# Designing a minibinder against a DUF4440 domain-containing protein

The target is a DUF4440 domain-containing protein from Bacteroidota.

Target sequence: MVIVCCIGGTKVKIKPSLKNPKSEHLSQTSVMKKSVAFLFLLAFNACSDLPSAKELERIKKEVIETELAFTRMAADSRIEAAFLHYAAKDAVLKRGNKLIAGFDSISAYLVENKQAGAELTWYPDFSDVAASGDLAYTYGKFVYSFPDSTGTIRKQEGIFHTVWKRQTDGKWKFVWD

Starting binder: MSEKELFRRMNALLEKAYADADEFKRQMKEAKESGGSEEEMEEIKREYRRLMRKTTAGIQALL

All structures and mutation effects here come from computation, and none is measured in an experiment.

## The binder's first helix and far end

Which direction does binding move with the binder mutations L14M and A17L? Downward, in the prediction. Both lie in the first helix, where one makes a hydrophobic side chain more flexible and the other adds bulk. Neither the starting design nor this mutant can be placed reliably on the target, so contacts cannot explain the drop. The starting design remains the current lead.

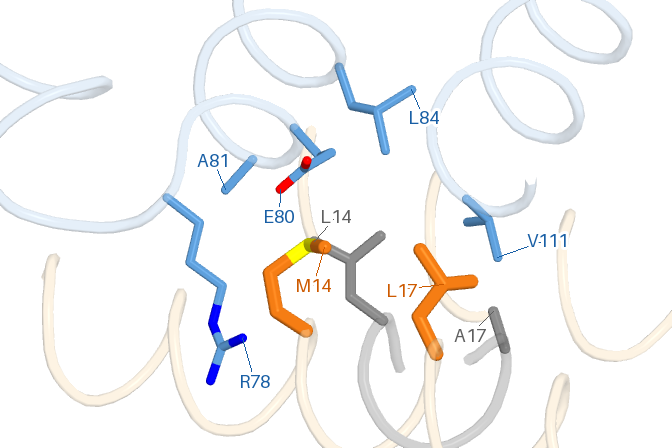
L14M and A17L, with old side chains in gray, new ones in orange, and target R78, E80, A81, L84 and V111 in blue. Dashes in these pictures mark polar contacts in a single prediction; the description keeps to bonds found in a majority of the models.

Is binding worse or better with F7Y and E15R? It is predicted to be worse. In the first helix, an aromatic ring gains a hydroxyl and a negative charge turns positive. The binder's position is still uncertain, and neither mutation is kept.

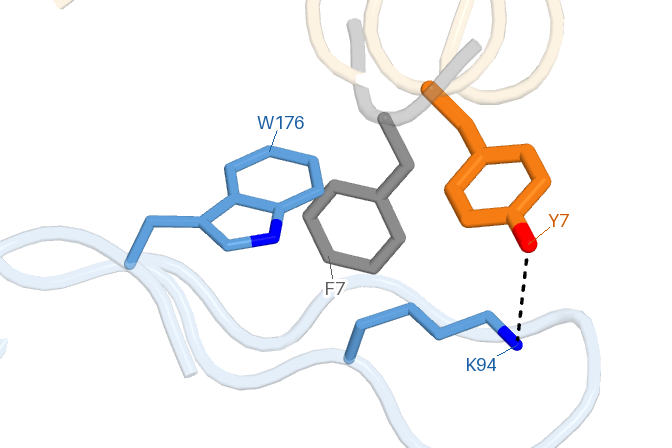
F7Y near target K94 and W176, with the old binder overlaid on the mutant's pose.

Would L6V and T56D tighten or loosen the grip on the target? Loosen it, as modelled. The first helix gets a shorter hydrophobic side chain and the second an extra negative charge. Valine and aspartate are both poor helix formers, which may contribute, but there is no dependable interface to inspect.

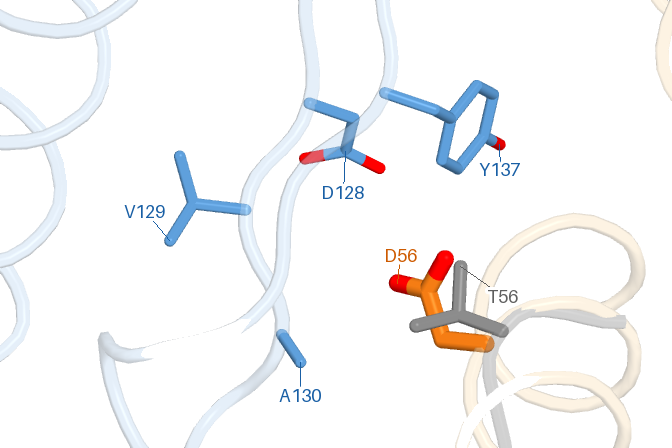
T56D near target D128, V129, A130 and Y137, with the old binder overlaid on the mutant's pose.

True or false: Y18R with L63Y would boost the binder's affinity. False; predicted affinity goes down. The first helix trades a ring for a positive charge, while the binder's last residue gains a ring. With the placement unresolved, the cause is unknown.

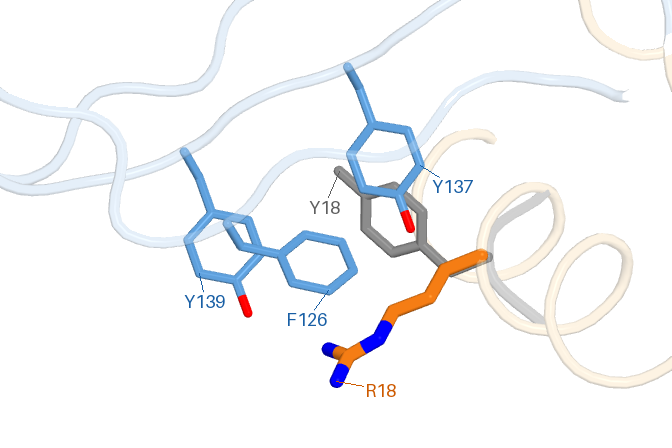
Y18R near target F126, Y137 and Y139, with the old binder superimposed on the new pose.

Does pairing L6F with Q60N reduce binding? Yes, it reduces computed binding. Position 6 in the first helix becomes aromatic, and the amide side chain at position 60 in the second shortens. Neither the smaller nor the larger residue at 6 has led to a clear docking site, though each comes with another mutation.

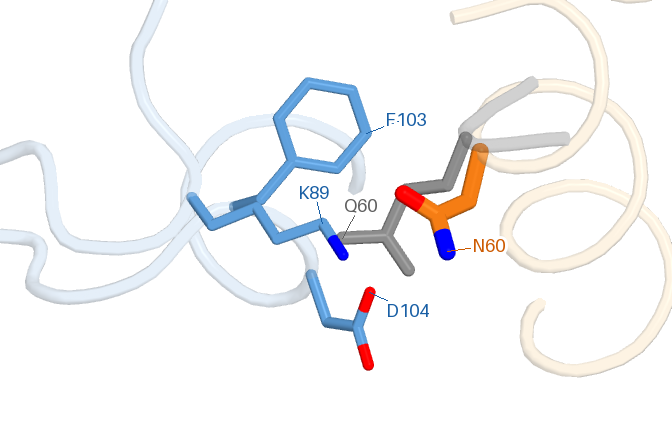
Q60N with target K89, F103 and D104.

## The end of the second helix

Which way does binding move with T56S and Q60V? The prediction points downward. Position 56 keeps its hydroxyl but sheds a methyl group, and position 60 exchanges a polar side chain for a hydrophobic one. No trustworthy contacts emerge to account for the result.

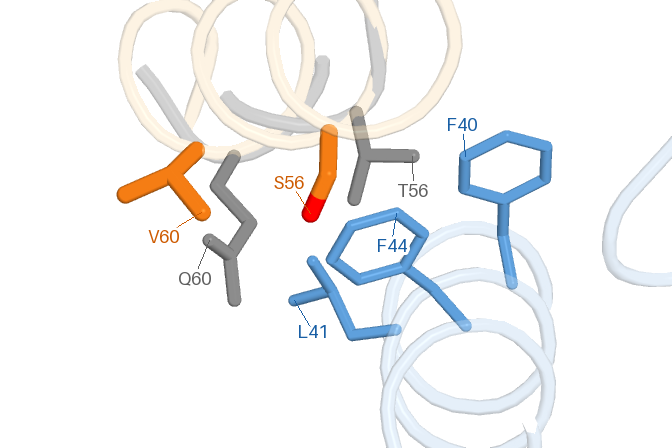
T56S and Q60V near target F40, L41 and F44, with the old binder overlaid on the new pose.

Is binding worse or better when Q60V comes with I59V instead? Worse, by the calculation. Adjacent valines may destabilize the second helix, since their branching close to the backbone fits helices poorly. That is only an inference, as the binder still has no settled place. The starting design is still the current lead.

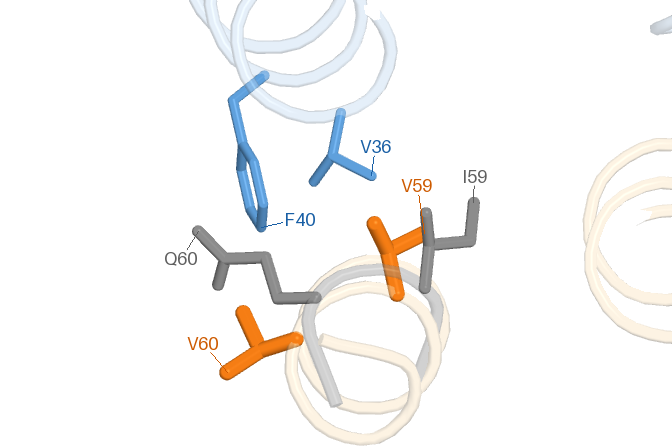
I59V and Q60V near target V36 and F40, with the old binder superimposed on the new pose.

## Positions along both helices

Would F7L and R53K tighten or loosen the grip? Tighten it greatly, according to the prediction. The binder now takes a well-defined position, with L7 in its first helix resting against target M73. Binder K53, in the second helix, makes no lasting contact.

Leucine plausibly fits beside the hydrophobic methionine more easily than a large, rigid ring does, although the paired mutations cannot be separated here. Both are carried forward in the current lead.

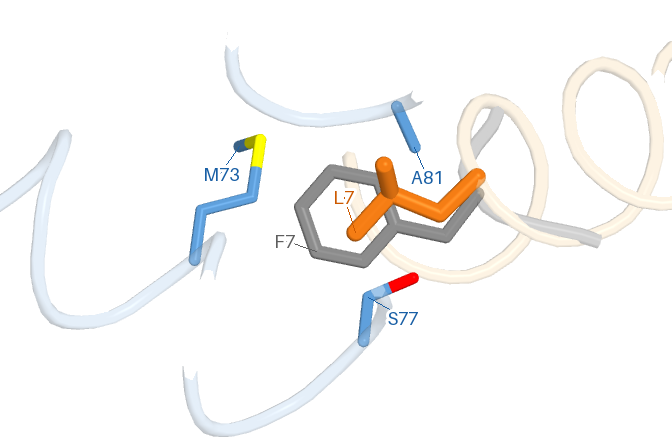
F7L with target M73, S77 and A81.

True or false: R8K with T56I would raise affinity. False; expected affinity stays about level. Position 8 in the first helix has no stable target contact with either side chain. In the second helix, T56 lies against target F103, D104 and S107 and hydrogen-bonds to S107.

Isoleucine gives up that bond, keeps the packing and also reaches target A108, which binder M52 stops touching. The gains and losses may cancel, and the current lead is unchanged.

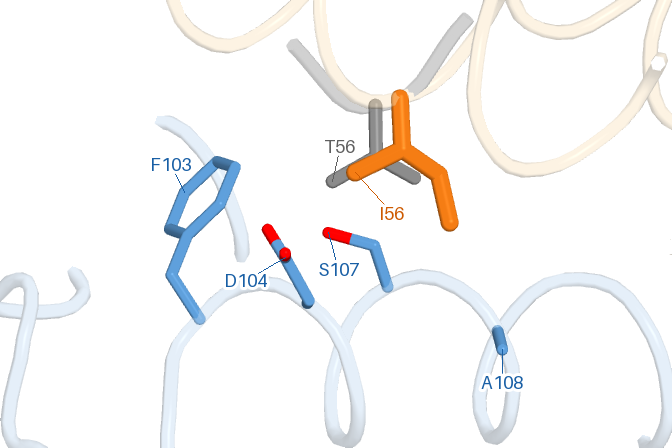
T56I with target F103, D104, S107 and A108.

Do Y48K and I59V, both in the second helix, reduce binding? Yes, predicted binding falls. Binder Y48 both packs against target E112 and hydrogen-bonds to it, whereas lysine offers a salt bridge. V59 touches target L84 and F103, as I59 does.

Elsewhere, binder T56 loses its hydrogen bond to target S107, while binder E15 and M52 gain packing against target R78 and S107, respectively. An exposed salt bridge may be poor compensation for the tyrosine, or valine may fill the hydrophobic patch less well. Neither is kept.

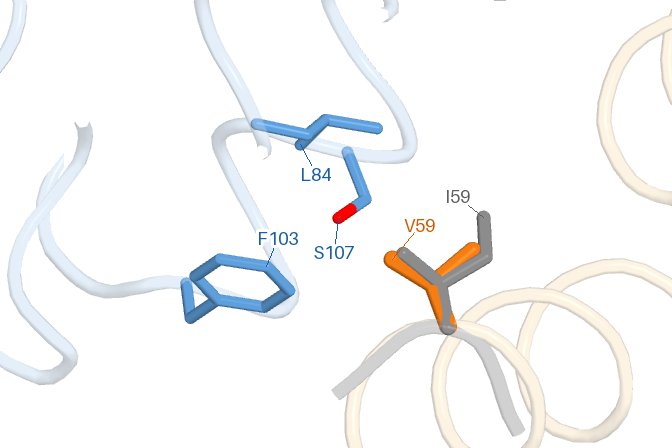
I59V with target L84, F103 and S107.

## The face toward target M73 and R78

Which direction does binding move with E3L and E15Q? Sharply downward, as computed. In the current lead's first helix, E3 lies against target M73 and E15 forms a salt bridge with target R78. The mutant can no longer be placed with confidence. Neutral glutamine cannot preserve the charge pair, which is a plausible cause, but E3L may share the blame.

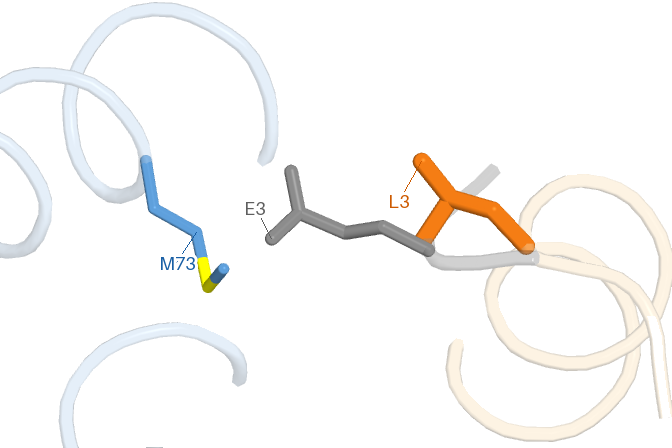
E3L beside target M73, with the mutant overlaid on the current lead's pose.

Is binding worse or better with L7F and I59V? Far worse, in the model. The well-defined arrangement, with binder L7 against target M73 and binder I59 against target L84 and F103, gives way to an uncertain one. Because I59V leaves the binder docked when paired with Y48K, suspicion falls mainly on the returning phenylalanine.

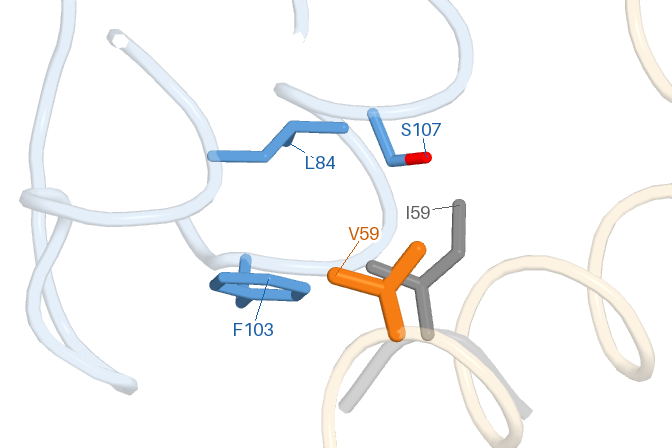
I59V alongside target L84, F103 and S107.

Would L7F with Y18F tighten or loosen the grip? It is predicted to loosen it greatly, and the placement again becomes unreliable. Binder Y18, in the first helix, lies against target R78, V111 and K114 and hydrogen-bonds to target E80. Phenylalanine lacks the hydroxyl for such a bond. Still, this mutant shares L7F with the previous one, so the hydroxyl's own contribution is unclear.

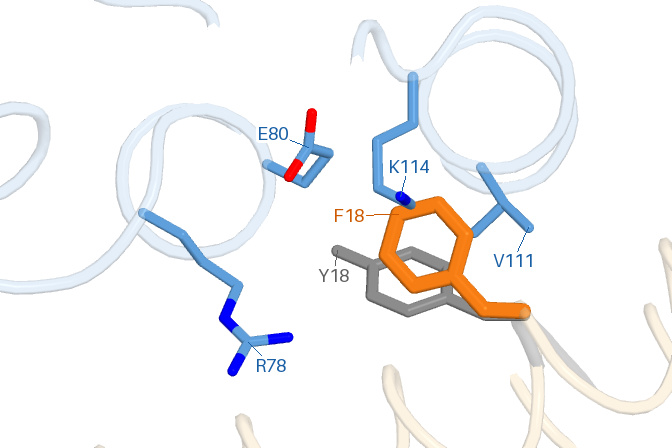
Y18F with target R78, E80, V111 and K114, the mutant overlaid on the current lead's pose.

## Around target A81 and H85

True or false: N11Y with L63H would boost affinity. False; modelled affinity drops steeply. In the first helix, N11 hydrogen-bonds to target S77 and R78 and rests against R78. Tyrosine keeps the S77 bond but leaves R78 and meets target A81. At the binder's tail, L63 touches target H85 and F103, while histidine adds a hydrogen bond to H85 and loses F103.

The whole binder shifts, taking its E3 and L7 off target M73 and its L14 off target E80. The new hydrogen bond apparently cannot pay for so much disturbed packing.

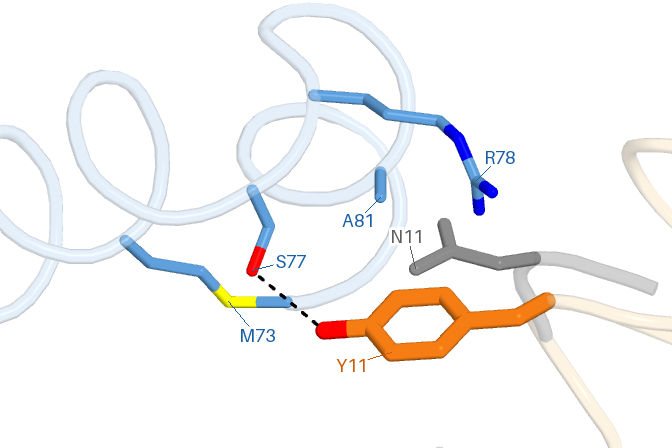
N11Y with target M73, S77, R78 and A81.

Do L14F and L63Q reduce binding? Yes, by a large predicted margin. L14, in the first helix, sits against target R78, E80 and A81, and phenylalanine additionally reaches target L84. Yet binder M10 loses target A81, and binder E3 and L7 lose target M73, as though the ring were wedging the helix away.

Binder Q63 keeps target H85 but loses F103, just as histidine does. The loss of a hydrophobic tail residue could therefore explain both mutants too.

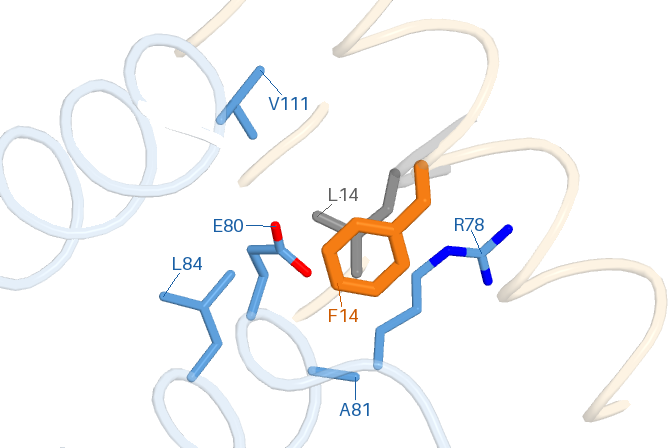
L14F with target R78, E80, A81, L84 and V111.

## Along target D104 to K114

Which way does binding move with L6T and T56A? Upward, in the prediction. Binder L6 only grazes target H85, and threonine there has no persistent contact. Alanine at 56 keeps target D104 but gives up target F103 and S107, including the hydrogen bond. Binder Y18 also stops touching target R78.

These lost contacts do not explain a gain. Alanine's strong preference for helices may help, as may replacing a largely unused leucine with a polar residue. Both mutations join the current lead.

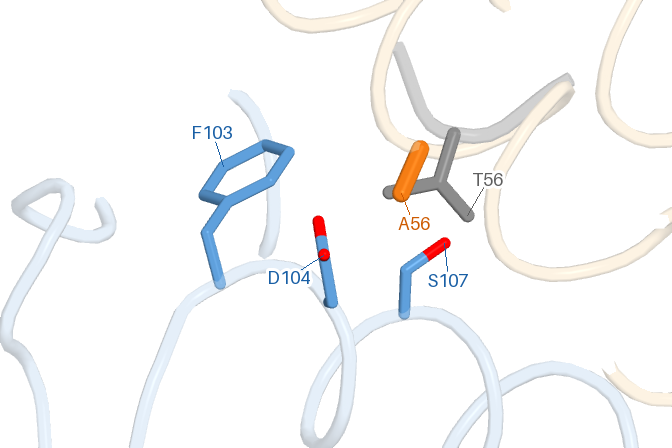
T56A with target F103, D104 and S107.

Is binding worse or better with Y18F and Y48H? Much worse, as computed, and the binder has no reliable position. In the current lead, Y18 hydrogen-bonds to target E80 and lies against target V111 and K114, while binder Y48 bonds to and packs against target E112. The mutant removes both tyrosine hydroxyls, which are good partners for acidic side chains. These bonds may help hold the two helices on the target, though neither is tested alone.

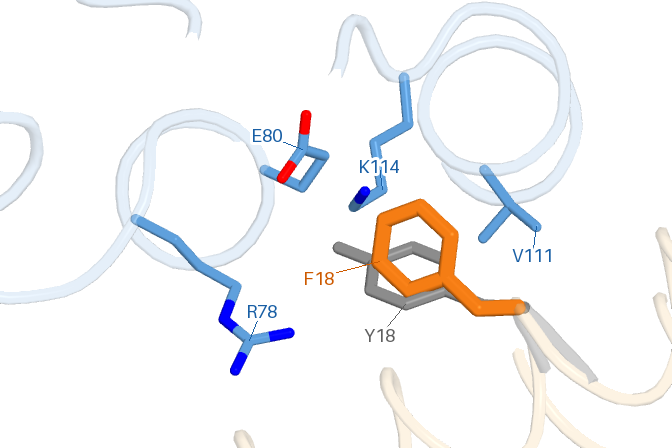
Y18F with target R78, E80, V111 and K114, the mutant superimposed on the current lead's pose.

## The whole interface

The best design overall carries L6T, F7L, R53K and T56A, and is predicted to bind far better than the starting binder.

Its sequence: MSEKETLRRMNALLEKAYADADEFKRQMKEAKESGGSEEEMEEIKREYRRLMKKTAAGIQALL

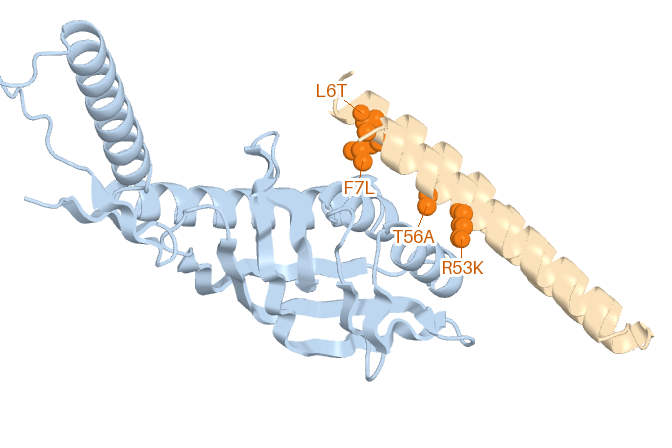
The final complex, with the target in pale blue, the binder in pale orange and side chains that differ from the start as orange spheres.

The predictions favor a binder that presents nonaromatic hydrophobic side chains to the target's helices. On the binder's first helix, L7 meets target M73, M10 and L14 cover the area around target A81, and A17 touches target V111. Further along the binder, M52 meets target A108 and V111, while I59 and L63 cover the patch formed by target L84, H85 and F103. Binder E3 and Q60 add packing against target M73 and F103, respectively.

Among polar partners, the predictions favor a small amide at binder position 11 for target S77 and R78, an acid at 15 for target R78, and tyrosines at 18 and 48 for target E80 and E112. Binder position 6 can be polar, and alanine suffices at 56, where the hydrogen bond appears dispensable.

Since every mutation comes paired with another, advice on single positions remains an inference. Within that limit, the predictions argue against aromatic rings at binder positions 7, 11 and 14, a polar residue at 63, neutralizing the acids at 3 and 15, and replacing the two tyrosines.